# Nanobody mutations against a Bacillus cereus group protein

The target is the group-specific protein from the Bacillus cereus group.

Target sequence: MEIEALIVQPKEDVLICNLPCTLEVFEGVLGGNVSLMDLPYGYVLICKENKGKQINKVILKRNIEDTFIVVKKDGETGSVMGVKEEKDLLVDIFSKEHIVEEDFDVLVNVLC

Starting nanobody, numbered sequentially: EVQLVESGGGLVQAGGSLRLSCVASGITISDSLLAWYRQPPGNERDWVATIYEDFEIYADSVKGRFTVSRDNAKNTLYLQMNSLEPEDTATYYCWDGTANIWGQGTLVTVSS

The two are predicted to dock like this:
Amino acid sequence: MEIEALIVQPKEDVLICNLPCTLEVFEGVLGGNVSLMDLPYGYVLICKENKGKQINKVILKRNIEDTFIVVKKDGETGSVMGVKEEKDLLVDIFSKEHIVEEDFDVLVNVLC
Amino acid sequence: EVQLVESGGGLVQAGGSLRLSCVASGITISDSLLAWYRQPPGNERDWVATIYEDFEIYADSVKGRFTVSRDNAKNTLYLQMNSLEPEDTATYYCWDGTANIWGQGTLVTVSS
């Protein structure tokens, strides 16, 4: 089963890619064990457990280093799922270098 | 039968270059998530680089020296390794993350 996810590399345009939704694939993309960070509205940031040398973004007052993946989490099951119609808004959000909680508020118009 | 077969390994002096190939059979790699890993003698298998669609990601230790690429017409994944160092000595494996299949490996030895 494939999902749409955002791939966010340092100093690169944000990409939307179809990925198999498995731990092995997320580890393969990021090159190691992964950690998850919860984001507003049920989104999840997947990053490498061991930090790299290059700061990518500052998100919710945290330095996020190296490439990361953005997906959505099902509120009922906790399972990872793909982003959907709102993906272009997510690209806009994650194109910023500093991302605060209020930047996610643009999603309210789509989610309602 | 689905296979990945690496080739191009060998003995090279420090500062030299090699190009590794990974030929897929029984599967089409054009839409696959593909990676190179390496296993130094007596050590764990380490991630080297990943390529998928429009992005490439490299381990910090090889960034700027190694380039991953693919040729969809030849169903082949490549790793161009430049400025080789003794620490690059390892068996190099290709991995198709979409199918979760590994190659058998090709040995690279970098002498000082």
């Amino acid at each position: 089963m494939e999902i749409e996810a955002l791939i966010v590399q340092p100093k690169e345009d944000v990409l939307i890619c179809n990925l198999p939704c498995t731990l092995e694939v997320f580890e393969g993309v990021l090159g190691g064990n992964v950690s998850l960070m919860d984001l507003p509205y049920g989104y999840v940031l997947i990053c490498k457990e061991n930090k790299g040398k290059q700061i990518n973004k500052v998100i919710l007052k945290r330095n996020i280093e190296d490439t990361f993946i953005v997906v959505k989490k099902d509120g009922e099951t906790g399972s990872v799922m793909g982003v959907k119609e709102e993906k272009d808004l997510l690209v806009d959000i994650f194109s910023k270098e500093h991302i605060v909680e209020e930047d996610f508020d643009v999603l309210v118009n789509v989610l309602c | 039968e689905v296979q990945l077969v690496e080739s191009g390994g060998g003995l090279v002096q420090a500062g030299g270059s090699l190009r590794l190939s990974c030929v897929a059979s029984g599967i089409t790699i054009s839409d696959s998530l593909l990676a190179w890993y390496r296993q130094p003698p007596g050590n764990e298998r380490d991630w080297v680089a990943t390529i998928y669609e429009d992005f490439e990601i490299y381990a910090d230790s090889v960034k700027g020296r190694f380039t991953v690429s693919r040729d969809n017409a030849k169903n082949t994944l490549y790793l161009q390794m430049n400025s080789l160092e003794p620490e690059d000595t390892a068996t190099y494996y290709c991995w198709d993350g979409t199918a979760n299949i590994w190659g058998q490996g090709t040995l690279v030895t970098v002498s000082s």

All structures and outcomes here are model predictions, and none has been checked by experiment.

## D31T/T98K

Binder D31 in CDR1 and T98 in CDR3 had no assignable contacts, because the starting nanobody could not be placed reliably. Mutating both was predicted to be beneficial, and this design became the reference, meaning the best so far. K98 formed a salt bridge with target E2 and rested against P20, while T31 made no consistent contact. The charge pair is the likelier explanation, though neither mutation was tried alone.

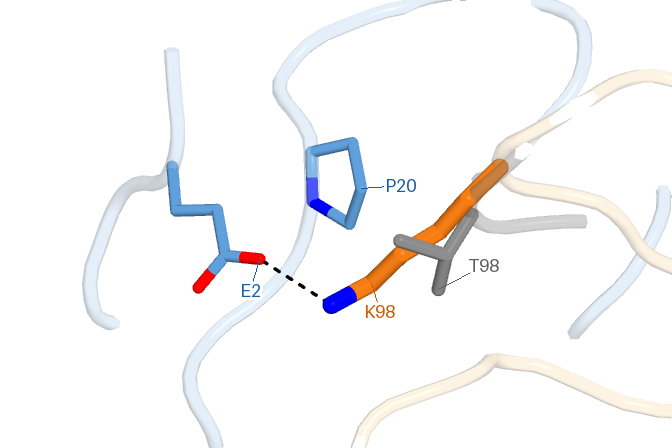
T98K beside target E2 and P20, with the old side chain gray, the new one orange and target residues blue. The close-ups each come from a single predicted structure, whose polar contacts are dashed; the text goes by what most predictions agree on, which may be fewer bonds.

## T31D/E53D/D54E/K98T

This design reverted both mutations and swapped two CDR2 acids: E53, which grazed target C17 and N18, and D54, which grazed L15. It was predicted to bind worse and had no dependable pose. Giving up the salt bridge to target E2 may have contributed.

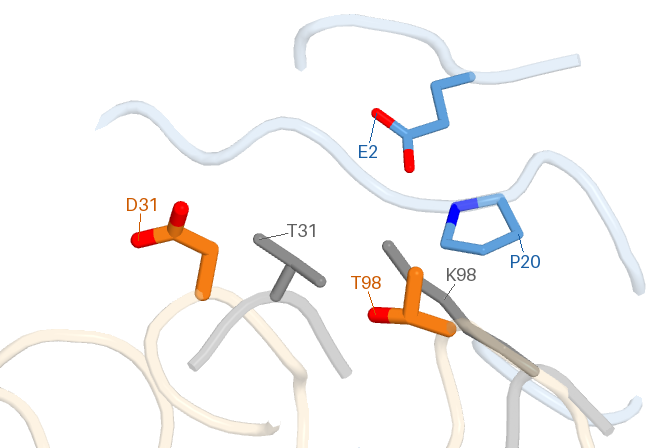
K98T and T31D, with target E2 and P20.

## E53S/W95Y

Binder E53 lay at the edge of the interface, while W95 in CDR3 sat against helical target residue G28. The pair was predicted to be strongly deleterious, leaving the placement uncertain. Glycine exposes a flat patch that tryptophan may cover better than tyrosine, but E53S could share the blame.

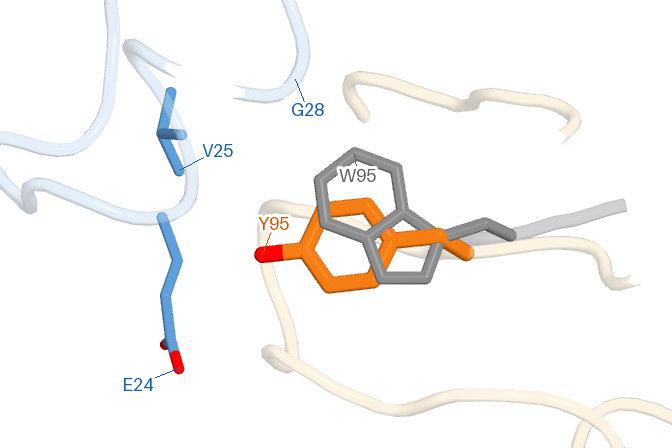
W95Y near target E24, V25 and G28.

## L33K/G97W

In CDR1, L33 contacted target V25 and V29, and in CDR3, G97 just reached V25. This design was a far poorer predicted binder, with no reliable complex. A charge beside two valines and a large ring replacing glycine could each be costly.

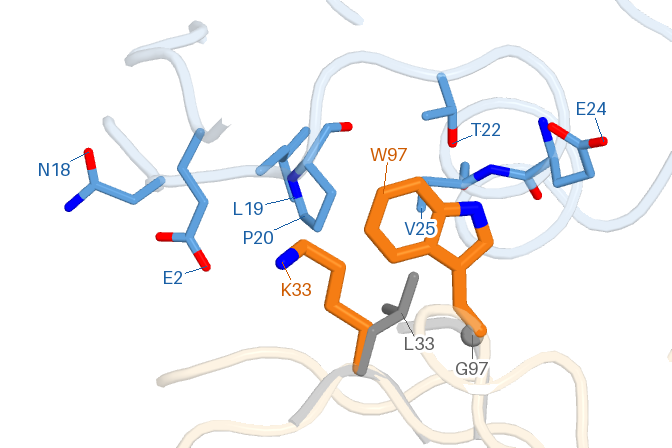
L33K and G97W overlaid on the reference pose, near target L19, P20 and V25.

## Y52M

Binder Y52 in CDR2 lay along target strand residues C17, N18 and L19, hydrogen-bonding to the N18 backbone. Methionine was predicted to be neutral, so the reference stayed. M52 retained only the L19 contact, suggesting that the ring and its hydrogen bond were dispensable here.

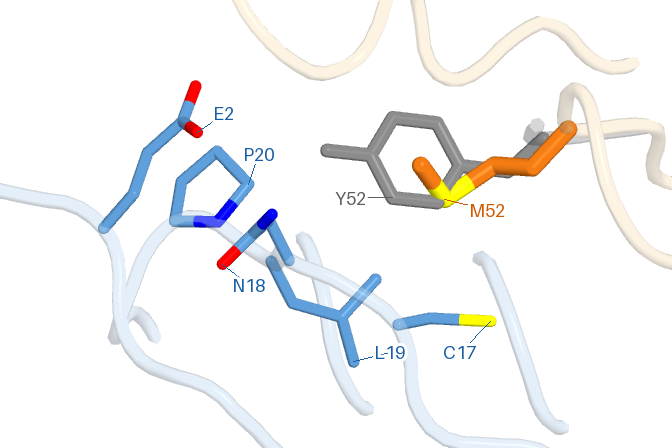
Y52M alongside target C17, N18, L19 and P20.

## F55Y

F55 in CDR2 occupied a hydrophobic patch formed by target I7, L15, C17 and V29. Adding a hydroxyl was predicted to be deleterious, and the pose became uncertain. The polar group may have lacked a partner in this particular background.

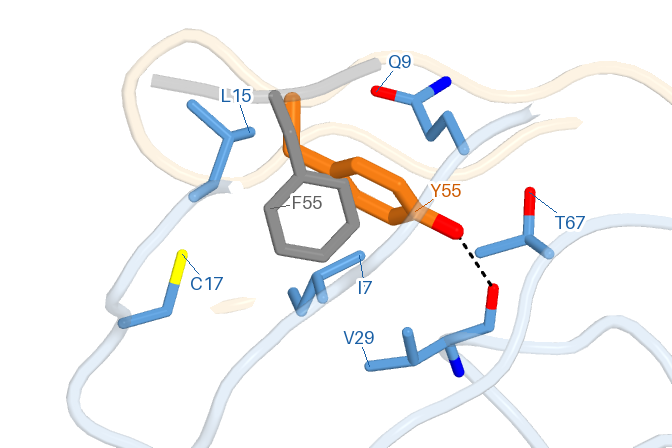
F55Y among target I7, Q9, L15, C17, V29 and T67.

## I57N

Binder I57 in CDR2 leaned on target loop residue T67. With asparagine there, the nanobody was predicted to bind far better and became the reference. N57 hydrogen-bonded to the target V29 backbone, and framework W47 gained a hydrogen bond to the G28 backbone. Binder F55 picked up target Q9 but lost C17, W95 picked up target E24, and L33 loosened against target V29. A compact polar residue apparently let the whole interface settle differently.

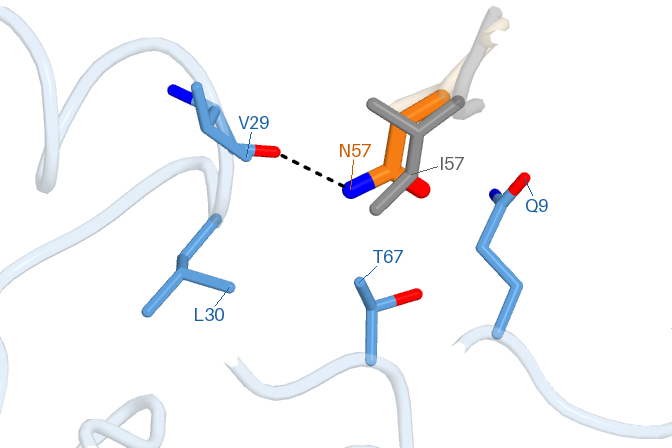
I57N near target Q9, V29, L30 and T67.

## T50N/E56V

In CDR2, T50 touched target G28 and hydrogen-bonded to its backbone, while E56 bonded to target Q9 through its own backbone. Predicted binding became far worse, with no credible pose. Valine can still offer that backbone bond, so disturbing the close fit of T50 seems the more plausible cause.

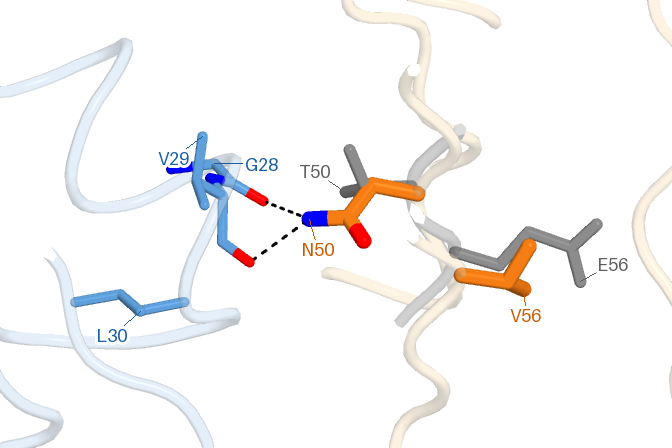
T50N and E56V, with target G28, V29 and L30.

## N57Y

Binder N57 supplied a hydrogen bond to the target V29 backbone. Tyrosine was predicted to be strongly deleterious, and the model no longer settled on a complex. The ring is probably too bulky to take the small amide's place.

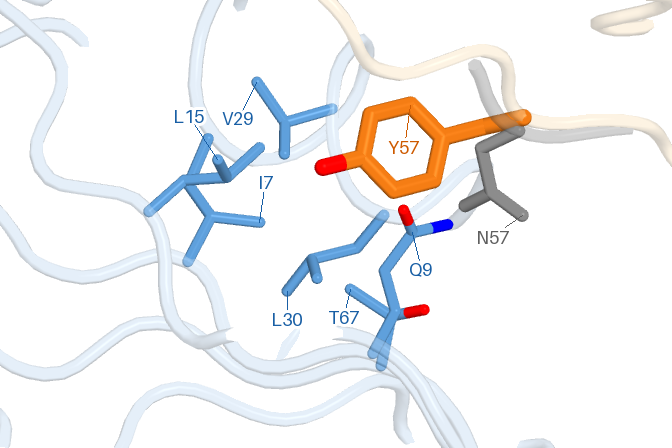
N57Y overlaid on the reference pose, near target Q9, V29, L30 and T67.

## Y52N/E53P/E56P/N57I

Binder Y52, E56 and N57 hydrogen-bonded to target N18, Q9 and V29 respectively, and E53 skimmed I16 and C17. Changing all four gave a much poorer predicted binder that could not be placed reliably. This undid the helpful I57N, and the prolines, which lack a backbone NH, may also have distorted CDR2.

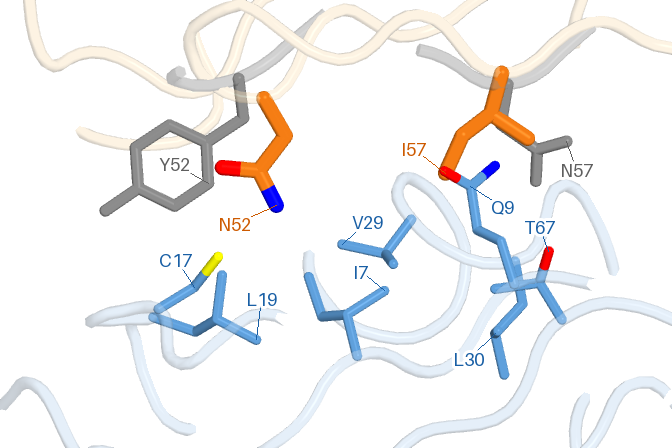
Y52N and N57I overlaid on the reference pose, near target C17, L19, V29 and T67.

## L33T/E56V/G97H/K98R

Binder L33 and G97 lightly touched the target surface around V25, E56 bonded to target Q9, and K98 paired with target E2. The combination was predicted to bind far worse and lost its defined pose. Arginine preserves the charge, so crowding by H97 or reduced hydrophobic cover from T33 may have mattered more.

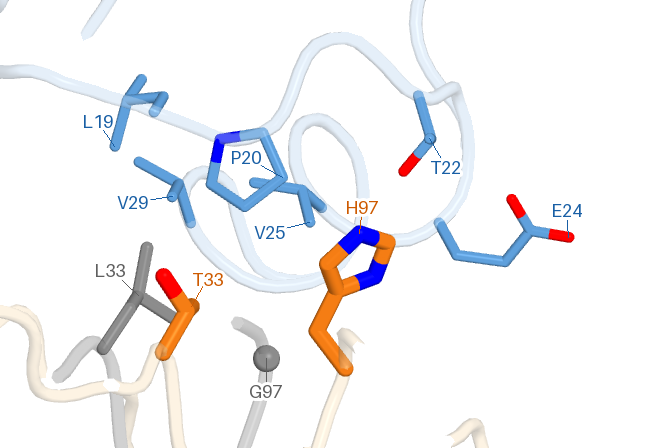
G97H and L33T near target L19, P20, V25 and V29.

## E56I

Binder E56 engaged target Q9 only through a backbone hydrogen bond. Isoleucine was predicted to be beneficial and was carried forward. The same bond persisted with no new contacts, so the contacts do not explain the gain. Isoleucine's preference for an extended backbone, or removal of a charge near an acidic target, might.

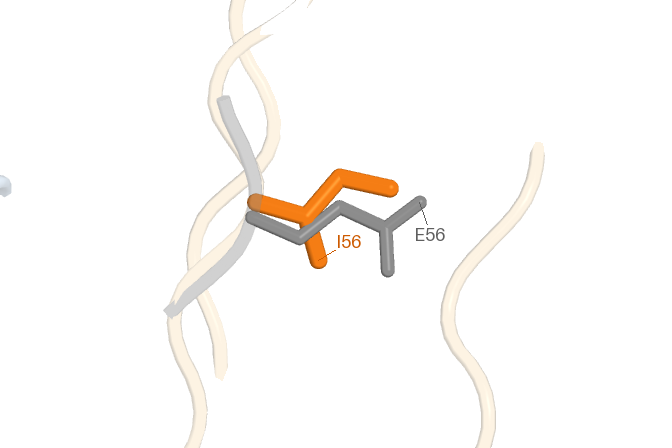
E56I, with no target residue close enough to draw.

## D54E

Binder D54 now rested against target L15. Lengthening it to glutamate was predicted to be neutral and was not kept. E54 made the same contact, so this spot seems to accommodate either acid.

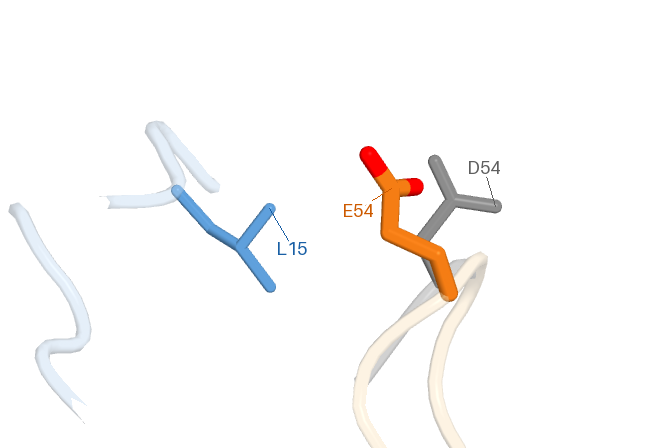
D54E next to target L15.

## Y52H/E53N/F55Y/K98N

Binder Y52 lay along target C17 to L19, E53 brushed C17, F55 contacted I7, Q9, V29 and T67, and K98 formed the E2 salt bridge. The result was a better predicted binder and the new reference.

H52 kept the target C17 contact and N18 backbone bond, while N53 had no persistent partner. N98 hydrogen-bonded to target E2 and stayed against P20, so a salt bridge was not essential. Y55 added target L15 and hydrogen-bonded to the V29 backbone, as N57 lost its own bond there. F55Y had been unfavorable earlier, and its hydroxyl perhaps needed the altered surroundings, but no single mutation can be credited.

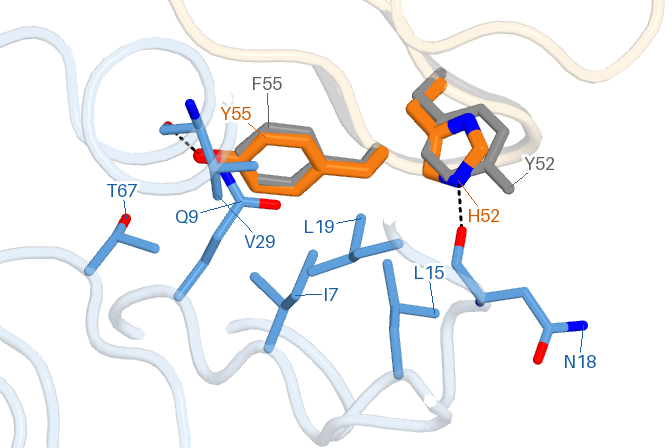
F55Y and Y52H, with target I7, Q9, L15, N18, L19, V29 and T67.

## L33I/Y55H/N57W/N98P

Binder Y55 covered the patch around target I7 and V29, N98 bonded to target E2, and L33 and N57 made only glancing contacts. These mutations were predicted to be strongly deleterious, with no trustworthy pose. Histidine offers less hydrophobic surface, tryptophan may crowd position 57, and proline cannot donate a hydrogen bond.

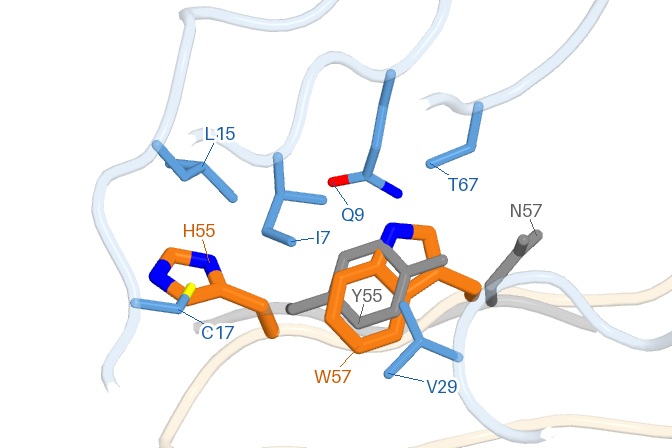
Y55H and N57W near target I7, Q9, L15, V29 and T67.

## L33Y/D54E/Y55H/I56T

Binder L33 grazed target L19, V25 and V29, D54 and Y55 shared target L15, and I56 bonded to target Q9. This design was predicted to bind much worse, and its placement was unresolved. D54E had been neutral alone, which casts suspicion on the shorter ring at 55, the bulk at 33 or the loss of I56.

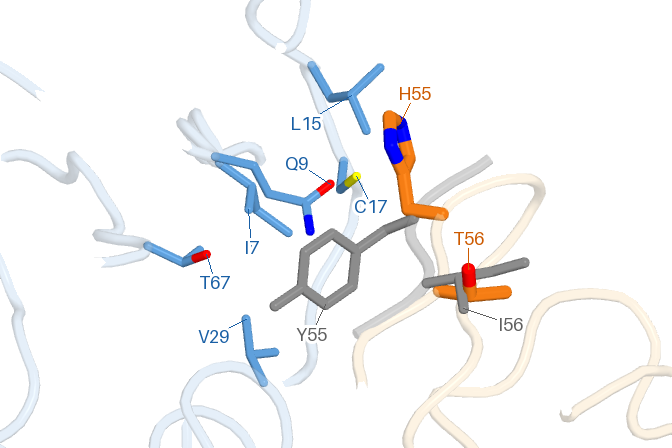
Y55H and I56T overlaid on the reference pose, near target I7, Q9, L15 and V29.

## L33I/D54Q/G97N/N98S

Binder L33 and G97 sat lightly against target V25, D54 met target L15, and N98 reached target E2. The changes produced a far poorer predicted binder without a convincing pose. Asparagine may not fit at 97, and serine may be too short to reach target E2, though neither was isolated.

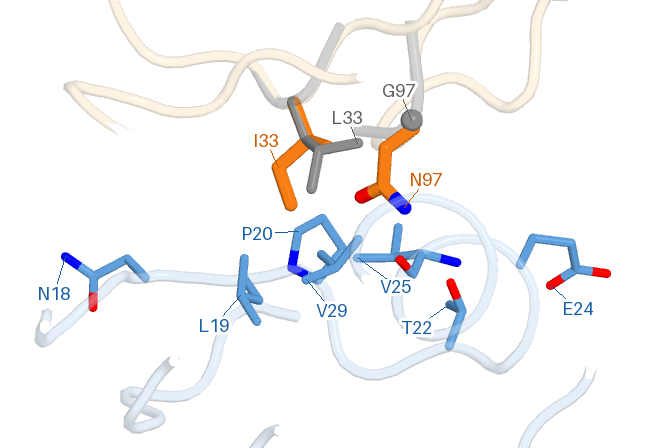
G97N and L33I overlaid on the reference pose, near target L19, P20, V25 and V29.

## What the predictions favor

The best design carried D31T/Y52H/E53N/F55Y/E56I/I57N/T98N. It was predicted to bind far better than the start and had a confidently modelled interface.

Final sequence: EVQLVESGGGLVQAGGSLRLSCVASGITISTSLLAWYRQPPGNERDWVATIHNDYINYADSVKGRFTVSRDNAKNTLYLQMNSLEPEDTATYYCWDGNANIWGQGTLVTVSS

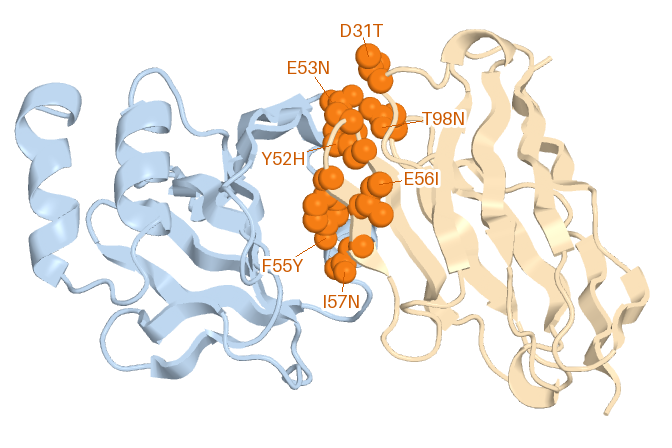
The final complex, with the target pale blue, the binder pale orange and side chains that differ from the start as orange spheres.

The predictions favor an interface carried mainly by CDR2. Binder position 55 suits a large aromatic against target I7, L15 and V29, with tyrosine accepted only in the later background. Binder W47 and T50 hydrogen-bond to the target G28 backbone, H52 to the N18 backbone, and the I56 backbone to Q9. Position 57 favors a compact polar residue, 56 prefers isoleucine to glutamate, and 52 and 54 allow some variation. In CDR3, the models favor tryptophan at 95 against target E24 and V25, and a donor such as lysine or asparagine at 98 facing target E2.

Bulky aromatics at 57 are best avoided. So, more tentatively, are prolines at contact positions, histidine at 55, and replacements for binder L33, T50, W95 or G97, all of which appeared only in unfavorable combinations.